# Side chains at the interface of a minibinder and EspC

A tryptophan, its broad ring sharing a helix with a glutamate, a lysine and a leucine, marked a largely helical site on EspC, an excreted virulence factor from Couchioplanes caeruleus. A 65-residue minibinder was varied against this site. All structures and binding effects here were computed rather than measured, and may be mistaken.

Target, possibly one domain of the full protein: MPDYNWFSDENIQVAADGIRAEAKKWYDLSDRMTTVSNAAKDQTLTVGAFVVTDISGVVTAADLSSAYNQMHTWLNGLFSQAVDEFDKFGKALMQIADWYEESDENSAQNFDEIASS

Starting binder: MSEEEELKEELKARIVYMESKSDPESEALVTILRSIFKKIESIPNPIIRIIHLRSLLRIVEKLAQ

Computed backbone of the complex, before any changes:
């Protein structure tokens, strides 16, 4: 089994650094989604925007405005949730990287103990 | 090809490109974009669908930056 390289300080540090680099990508994604979320909040439409499209008598300007606003509200909620979830995932990865470094210290102690028996 | 169909084809192409990167971040974005796309397709009124398809294209462009 090629797994005994797993206990090398270099391999553990490379893994922890890789996890932290990954976490930073999720923070960047959260920031990009924040930009999208702010832009979406500025794009509102009033009932007046739909007056010209109310030509059939089947669907009113108020009905069109309501349908647009429902989707717009749903989108704003989705973007806000994505911002938060991406940030939380980055933080969880940072914590995992910290645990790898703590575990490496414990594993090095256990390895020395086994090797001296 | 109608404006709606043109917008859908453009959006599908951009989503496929983003998915081809195969990294977890792009996959998370693809999941979100496909969810939005599917939600838009469920809207009965084609005028409202087209408005939101145009908005989704702008969102994809911003996220690709």
């Amino acid at each position: 089994m090629p797994d005994y390289n797993w206990f090398s300080d270099e391999n553990i540090q490379v893994a922890a650094d890789g996890i932290r680099a990954e976490a930073k990508k999720w923070y960047d994604l959260s920031d990009r989604m924040t930009t999208v979320s702010n832009a979406a909040k500025d794009q509102t439409l009033t009932v007046g925007a739909f007056v010209v499209t109310d030509i059939s008598g089947v669907v009113t300007a108020a009905d069109l405005s309501s349908a647009y606003n429902q989707m717009h509200t749903w989108l704003n909620g989705l973007f806000s949730q994505a911002v938060d979830e991406f940030d939380k995932f980055g933080k969880a990865l940072m914590q995992i990287a910290d645990w790898y470094e703590e575990s490496d210290e414990n594993s090095a102690q256990n390895f020395d103990e086994i090797a001296s028996s | 090809m109608s404006e709606e169909e043109e917008l859908k084809e453009e959006l599908k192409a951009r989503i496929v490109y983003m998915e081809s990167k195969s990294d977890p971040e792009s996959e998370a974005l693809v999941t979100i974009l496909r969810s939005i796309f599917k939600k838009i397709e469920s809207i009965p009124n084609p005028i409202i669908r087209i408005i939101h398809l145009r908005s989704l294209l702008r969102i994809v462009e911003k996220l690709a930056q």

Every swap was made in the binder, and each design was compared with its parent, the best design up to that point.

## 1. p.Glu25Ala

Predicted affinity fell sharply with p.Glu25Ala. Glu25, in the binder's second helix, had rested against target Lys25, Trp26 and Leu29, close to the like charge of target Glu22. With alanine, no reliable binding arrangement emerged. A methyl group was probably too short to cover this patch.

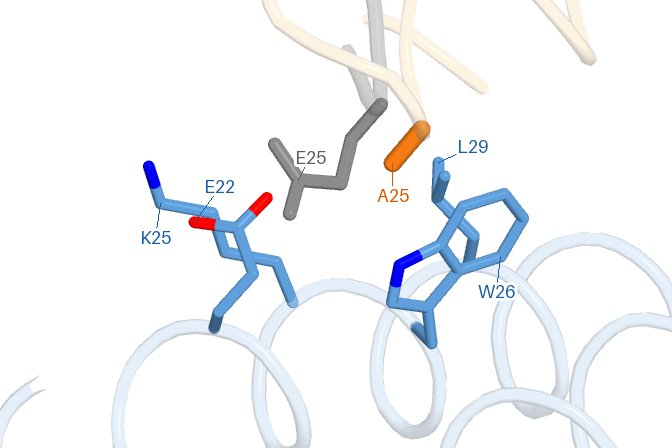
Binder p.Glu25Ala beside target Glu22, Lys25, Trp26 and Leu29, with the old side chain gray, the new one orange and target residues blue. The close-ups each come from a single predicted structure, whose polar contacts are dashed; the description keeps to bonds found in a majority of the models.

## 2. p.Pro24Ser

The swap p.Pro24Ser was expected to hurt badly. Proline had only grazed target Glu22 and Trp26; serine grazed just Trp26, and binder Glu25 lost contact with target Leu29. These small changes did not explain so large an effect.

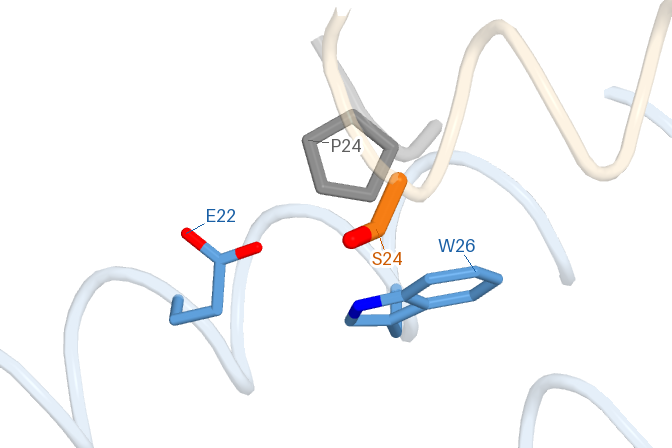
Binder p.Pro24Ser with target Glu22 and Trp26.

## 3. p.Ile48Thr

With p.Ile48Thr, predicted affinity decreased greatly. Ile48, in the third helix, had nestled among target Phe50, Leu64, Ala67 and Tyr68, whereas the threonine design could not be placed with confidence. Threonine is smaller and carries a hydroxyl, presumably a poor match for this greasy pocket.

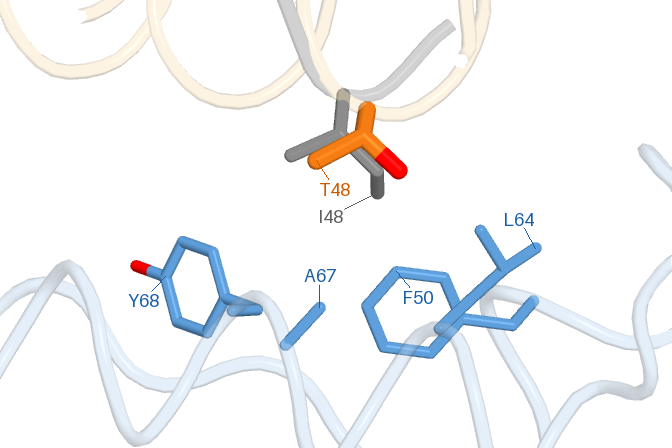
Binder p.Ile48Thr with target Phe50, Leu64, Ala67 and Tyr68.

## 4. p.Glu25Gln

Predicted affinity rose with p.Glu25Gln. Glutamine kept the contacts with target Lys25, Trp26 and Leu29 and formed a hydrogen bond to target Glu22. An amide has about the reach of a carboxylate but can donate hydrogen bonds, so the swap likely turned repulsion into attraction.

Binder Pro24 also settled against target Trp26, and binder Lys62 moved from target Ala39 to Val36. This design became the parent.

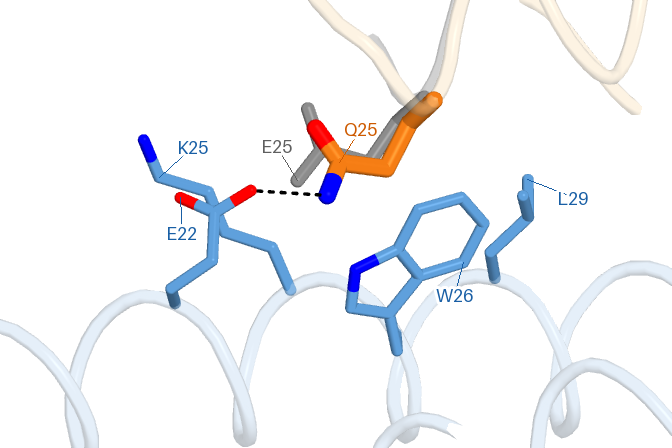
Binder p.Glu25Gln with target Glu22, Lys25, Trp26 and Leu29.

## 5. p.Gln25Lys

The p.Gln25Lys swap was predicted to be very harmful. Where glutamine had bonded to target Glu22, lysine left the binder without a dependable placement. A positive charge might seem to suit that glutamate, but target Lys25 was also nearby and may have repelled it.

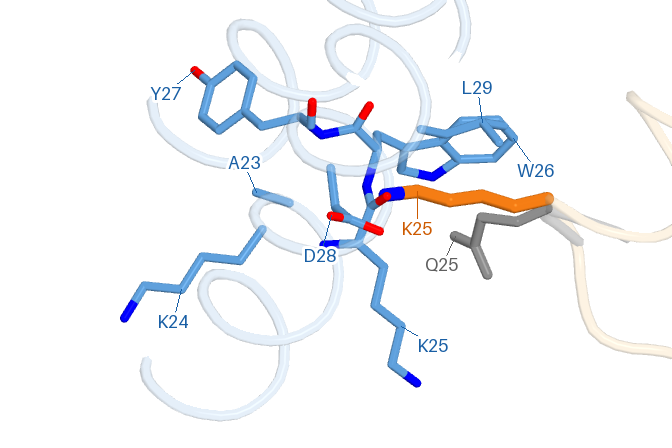
Binder p.Gln25Lys, laid onto the parent's pose, with target Ala23, Lys24, Lys25, Trp26, Tyr27, Asp28 and Leu29.

## 6. p.Arg58Lys

Predicted affinity held steady with p.Arg58Lys. Arg58, in the third helix, had only brushed target Gln43, and lysine made no lasting contact. The charge was preserved and there was apparently little to lose. The parent was retained.

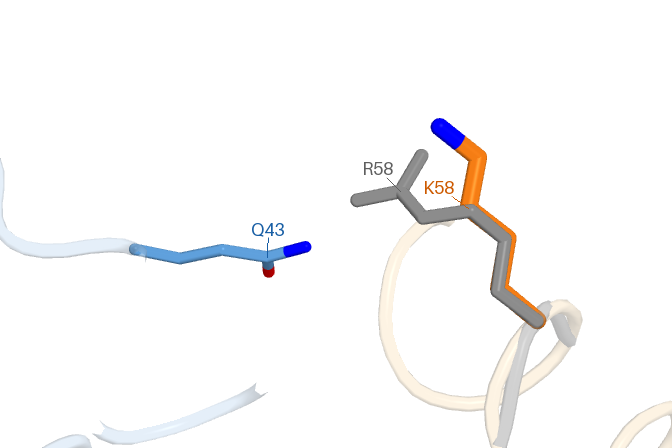
Binder p.Arg58Lys with target Gln43.

## 7. p.Ile43Leu

The swap p.Ile43Leu was predicted to be harmless. From the loop between the second and third helices, both isomers leaned on target Met71, which seemed indifferent to their branching. The swap was not adopted here.

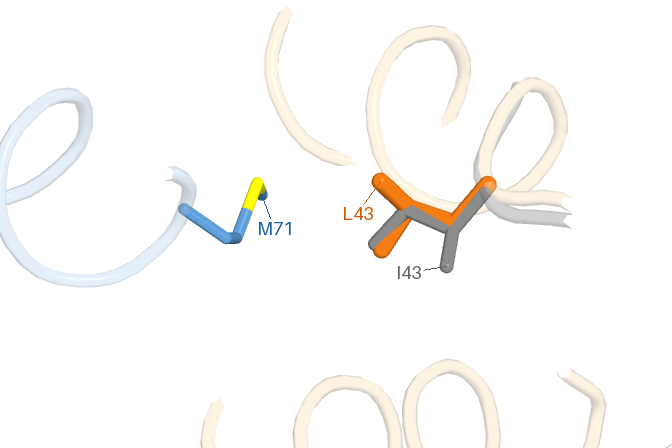
Binder p.Ile43Leu with target Met71.

## 8. p.Ala28Val

Little changed in predicted affinity with p.Ala28Val. Alanine and valine, in the second helix, both lay against target Trp26 and Phe86. There was evidently room between the rings for extra methyl groups, but these reached no new partner, and Ala28 stayed.

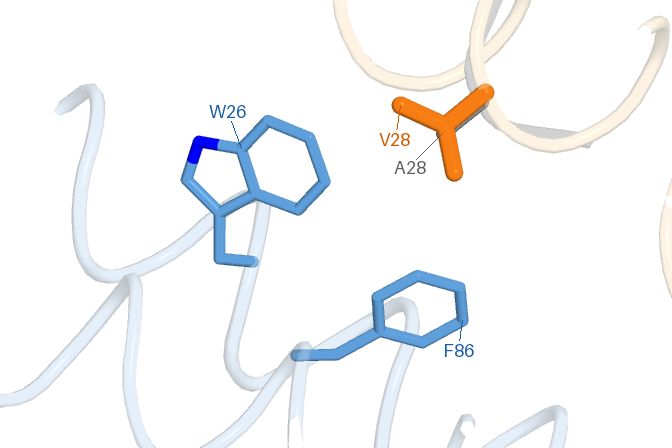
Binder p.Ala28Val with target Trp26 and Phe86.

## 9. p.Gln25Arg

A steep fall in predicted affinity followed p.Gln25Arg. Glutamine's hydrogen bond to target Glu22 and its neighboring contacts vanished, arginine found no stable partner, and the binder shifted on the target. Together with the lysine result, this suggested that long, positive side chains fitted poorly beside target Lys25.

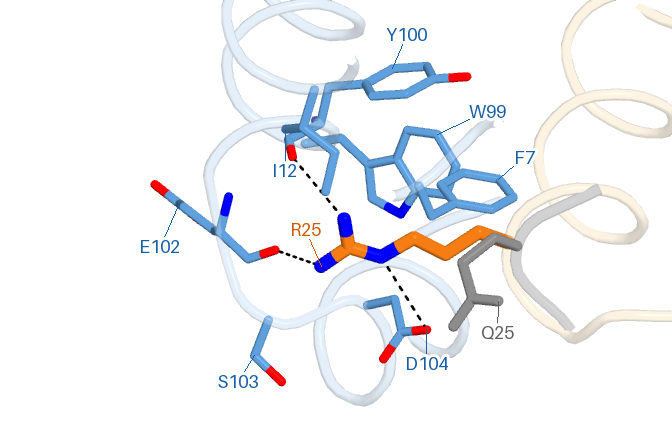
Binder p.Gln25Arg, with the old binder laid onto the new pose, near target Phe7, Ile12, Trp99, Tyr100, Glu102, Ser103 and Asp104.

## 10. p.Ser35Phe

The p.Ser35Phe swap was expected to hurt severely. Ser35, in the second helix, had scarcely reached target Trp74. Phenylalanine pressed against both Trp74 and Leu78, but binder Ile32 lost its own contact with that leucine. The ring may have crowded a surface that already fitted well.

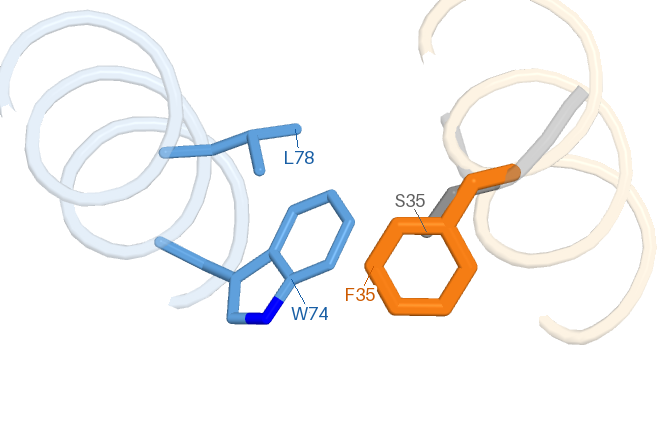
Binder p.Ser35Phe with target Trp74 and Leu78.

## 11. p.Ile36Val + p.Ser55Phe

Together, p.Ile36Val + p.Ser55Phe left predicted affinity about level. Ile36, in the second helix, had spanned target Trp74, Leu75, Leu78 and Phe79; valine reached only the first two. In the third helix, Ser55 had skimmed target Gln43, whereas phenylalanine covered target Ala39, Ala40, Gln43 and Phe79. Binder Lys62 lost target Val36.

The swaps might have offset each other, or each might have mattered little. The pair was not kept.

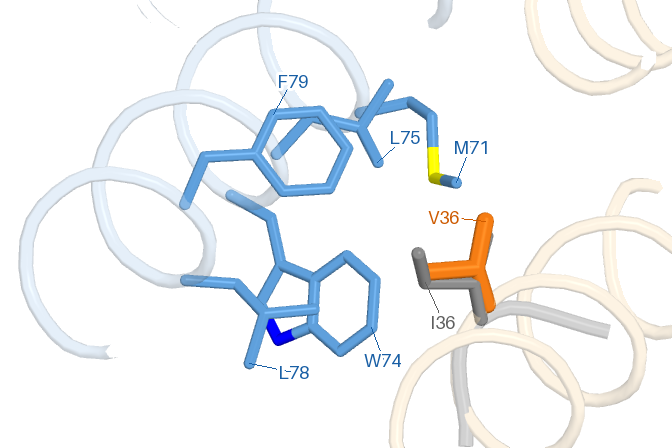
Binder p.Ile36Val with target Met71, Trp74, Leu75, Leu78 and Phe79.

## 12. p.Ile36Met + p.Ala64Glu

Predicted affinity decreased steeply with p.Ile36Met + p.Ala64Glu. Methionine kept target Leu75, Leu78 and Phe79 but lost Trp74. Near the binder's C-terminus, glutamate came only marginally into contact with target Arg32, just as alanine had. Binder Ile40 lost target Met71, while binder His52 gained target His72.

Flexible methionine may have disturbed the hydrophobic packing, but neither swap was tested alone, so the cause remained open.

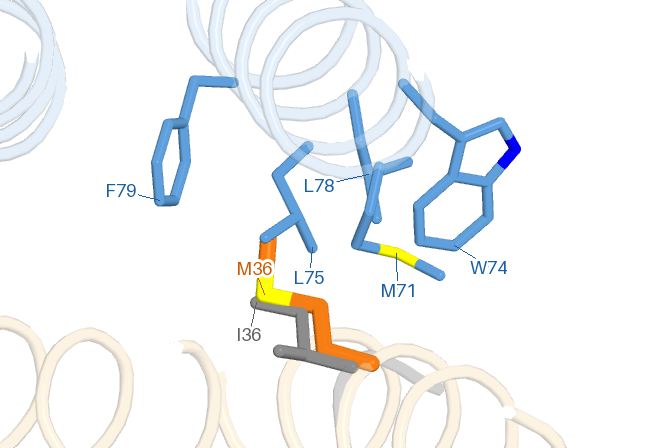
Binder p.Ile36Met with target Met71, Trp74, Leu75, Leu78 and Phe79.

## 13. p.Ile43Leu + p.His52Trp

The pair p.Ile43Leu + p.His52Trp increased predicted affinity. Leu43 kept isoleucine's contact with target Met71. His52, in the third helix, had met target Tyr68 and Met71, and tryptophan extended that footprint to His72 and Leu75. Binder Ser55 also gained a hydrogen bond to target Gln43.

Leucine alone had been neutral on the same parent in design 7, so the gain probably came from the larger ring covering more nonpolar surface. Both swaps passed into the new parent.

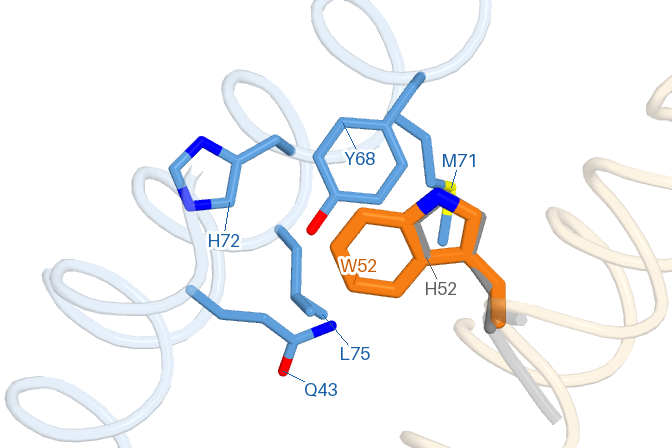
Binder p.His52Trp with target Gln43, Tyr68, Met71, His72 and Leu75.

## 14. p.Pro24Glu

The swap p.Pro24Glu was expected neither to help nor to hurt. Like proline, glutamate lay against target Trp26, although it brought a negative charge near target Glu22. Its tolerance suggested that proline's rigid ring was not essential in this parent, which remained in place.

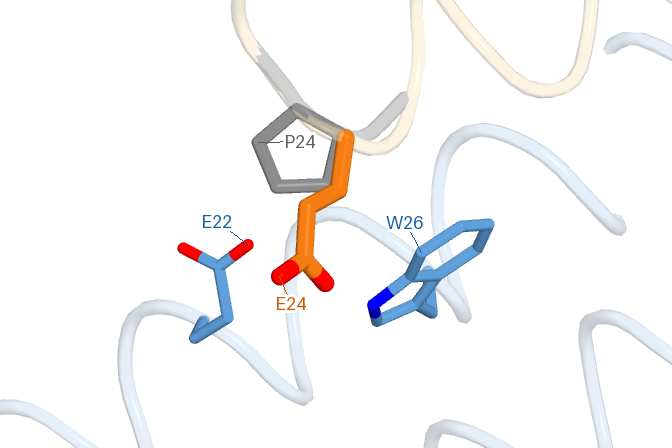
Binder p.Pro24Glu with target Glu22 and Trp26.

## 15. p.Ile36Val

On its own, p.Ile36Val was predicted to be harmless. Valine again held target Trp74 and Leu75 and gave up Leu78 and Phe79, this time with no Phe55 to compensate. The lost contacts seemed dispensable, at least with binder Trp52 present. Ile36 was retained.

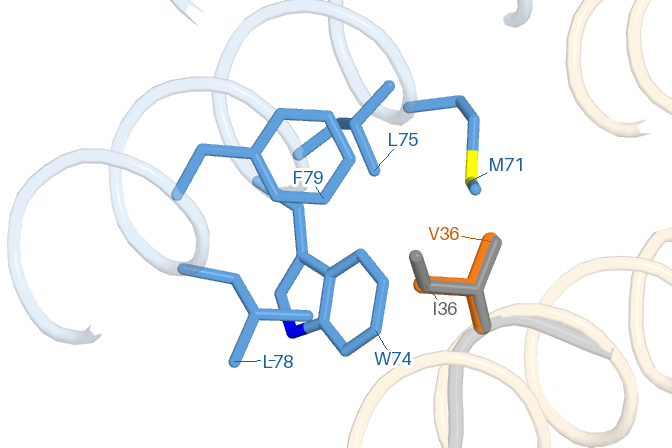
Binder p.Ile36Val with target Met71, Trp74, Leu75, Leu78 and Phe79.

## 16. p.Pro24Lys

Predicted affinity was essentially unchanged by p.Pro24Lys, and the parent stood. Lysine took over proline's contact with target Trp26. Since either charge was tolerated, the methylene groups shared by proline, glutamate and lysine may have mattered more. Serine offered less of that surface, though it was tested on an earlier parent.

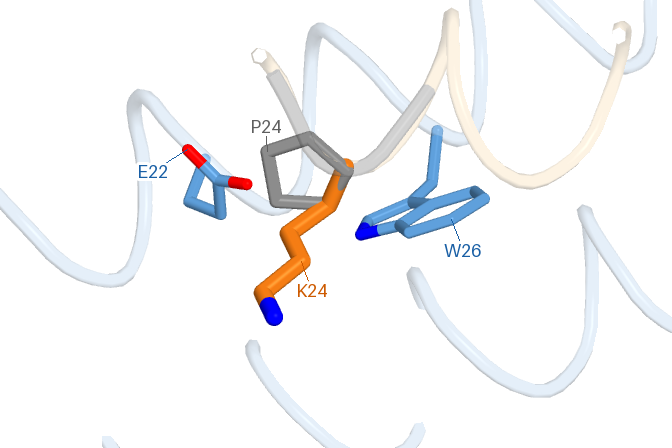
Binder p.Pro24Lys with target Glu22 and Trp26.

## What the predictions favored

Design 13 was the best overall, carrying p.Glu25Gln + p.Ile43Leu + p.His52Trp. Its interface was modelled with confidence, and its predicted affinity was far above that of the starting binder.

Final binder: MSEEEELKEELKARIVYMESKSDPQSEALVTILRSIFKKIESLPNPIIRIIWLRSLLRIVEKLAQ

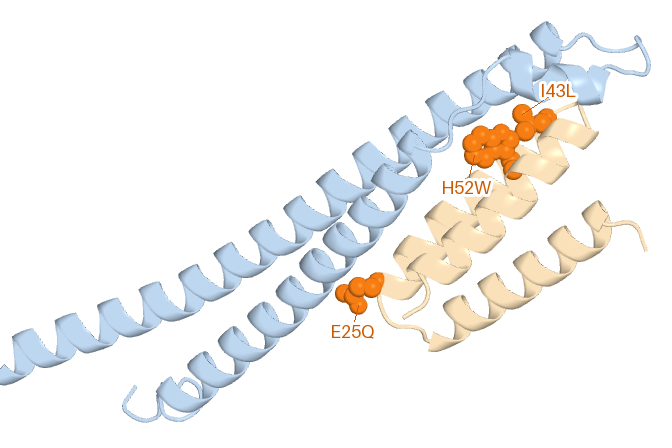
The final complex, with the target pale blue, the binder pale orange and side chains that differ from the start as orange spheres.

The predictions favored a broad hydrophobic face with well-placed polar groups. At binder position 25, glutamine did best, covering the patch around target Trp26 while bonding to target Glu22. Position 48 favored isoleucine over threonine against target Phe50, Leu64 and Tyr68. Position 52 appeared to want a large aromatic ring across target Tyr68, Met71, His72 and Leu75.

Position 36 accepted isoleucine or valine against target Trp74 and Leu75, and position 43 took either isoleucine or leucine. Binder Ile32, Ile40, Ile59 and Leu63 supplied further nonpolar contacts but were never varied.

The models argued against alanine, lysine or arginine at binder position 25, serine at 24, threonine at 48, phenylalanine at 35, and the combination of Met36 with Glu64. Added bulk seemed useful where it extended existing packing, and costly where it displaced a neighbor at the center of the hydrophobic face.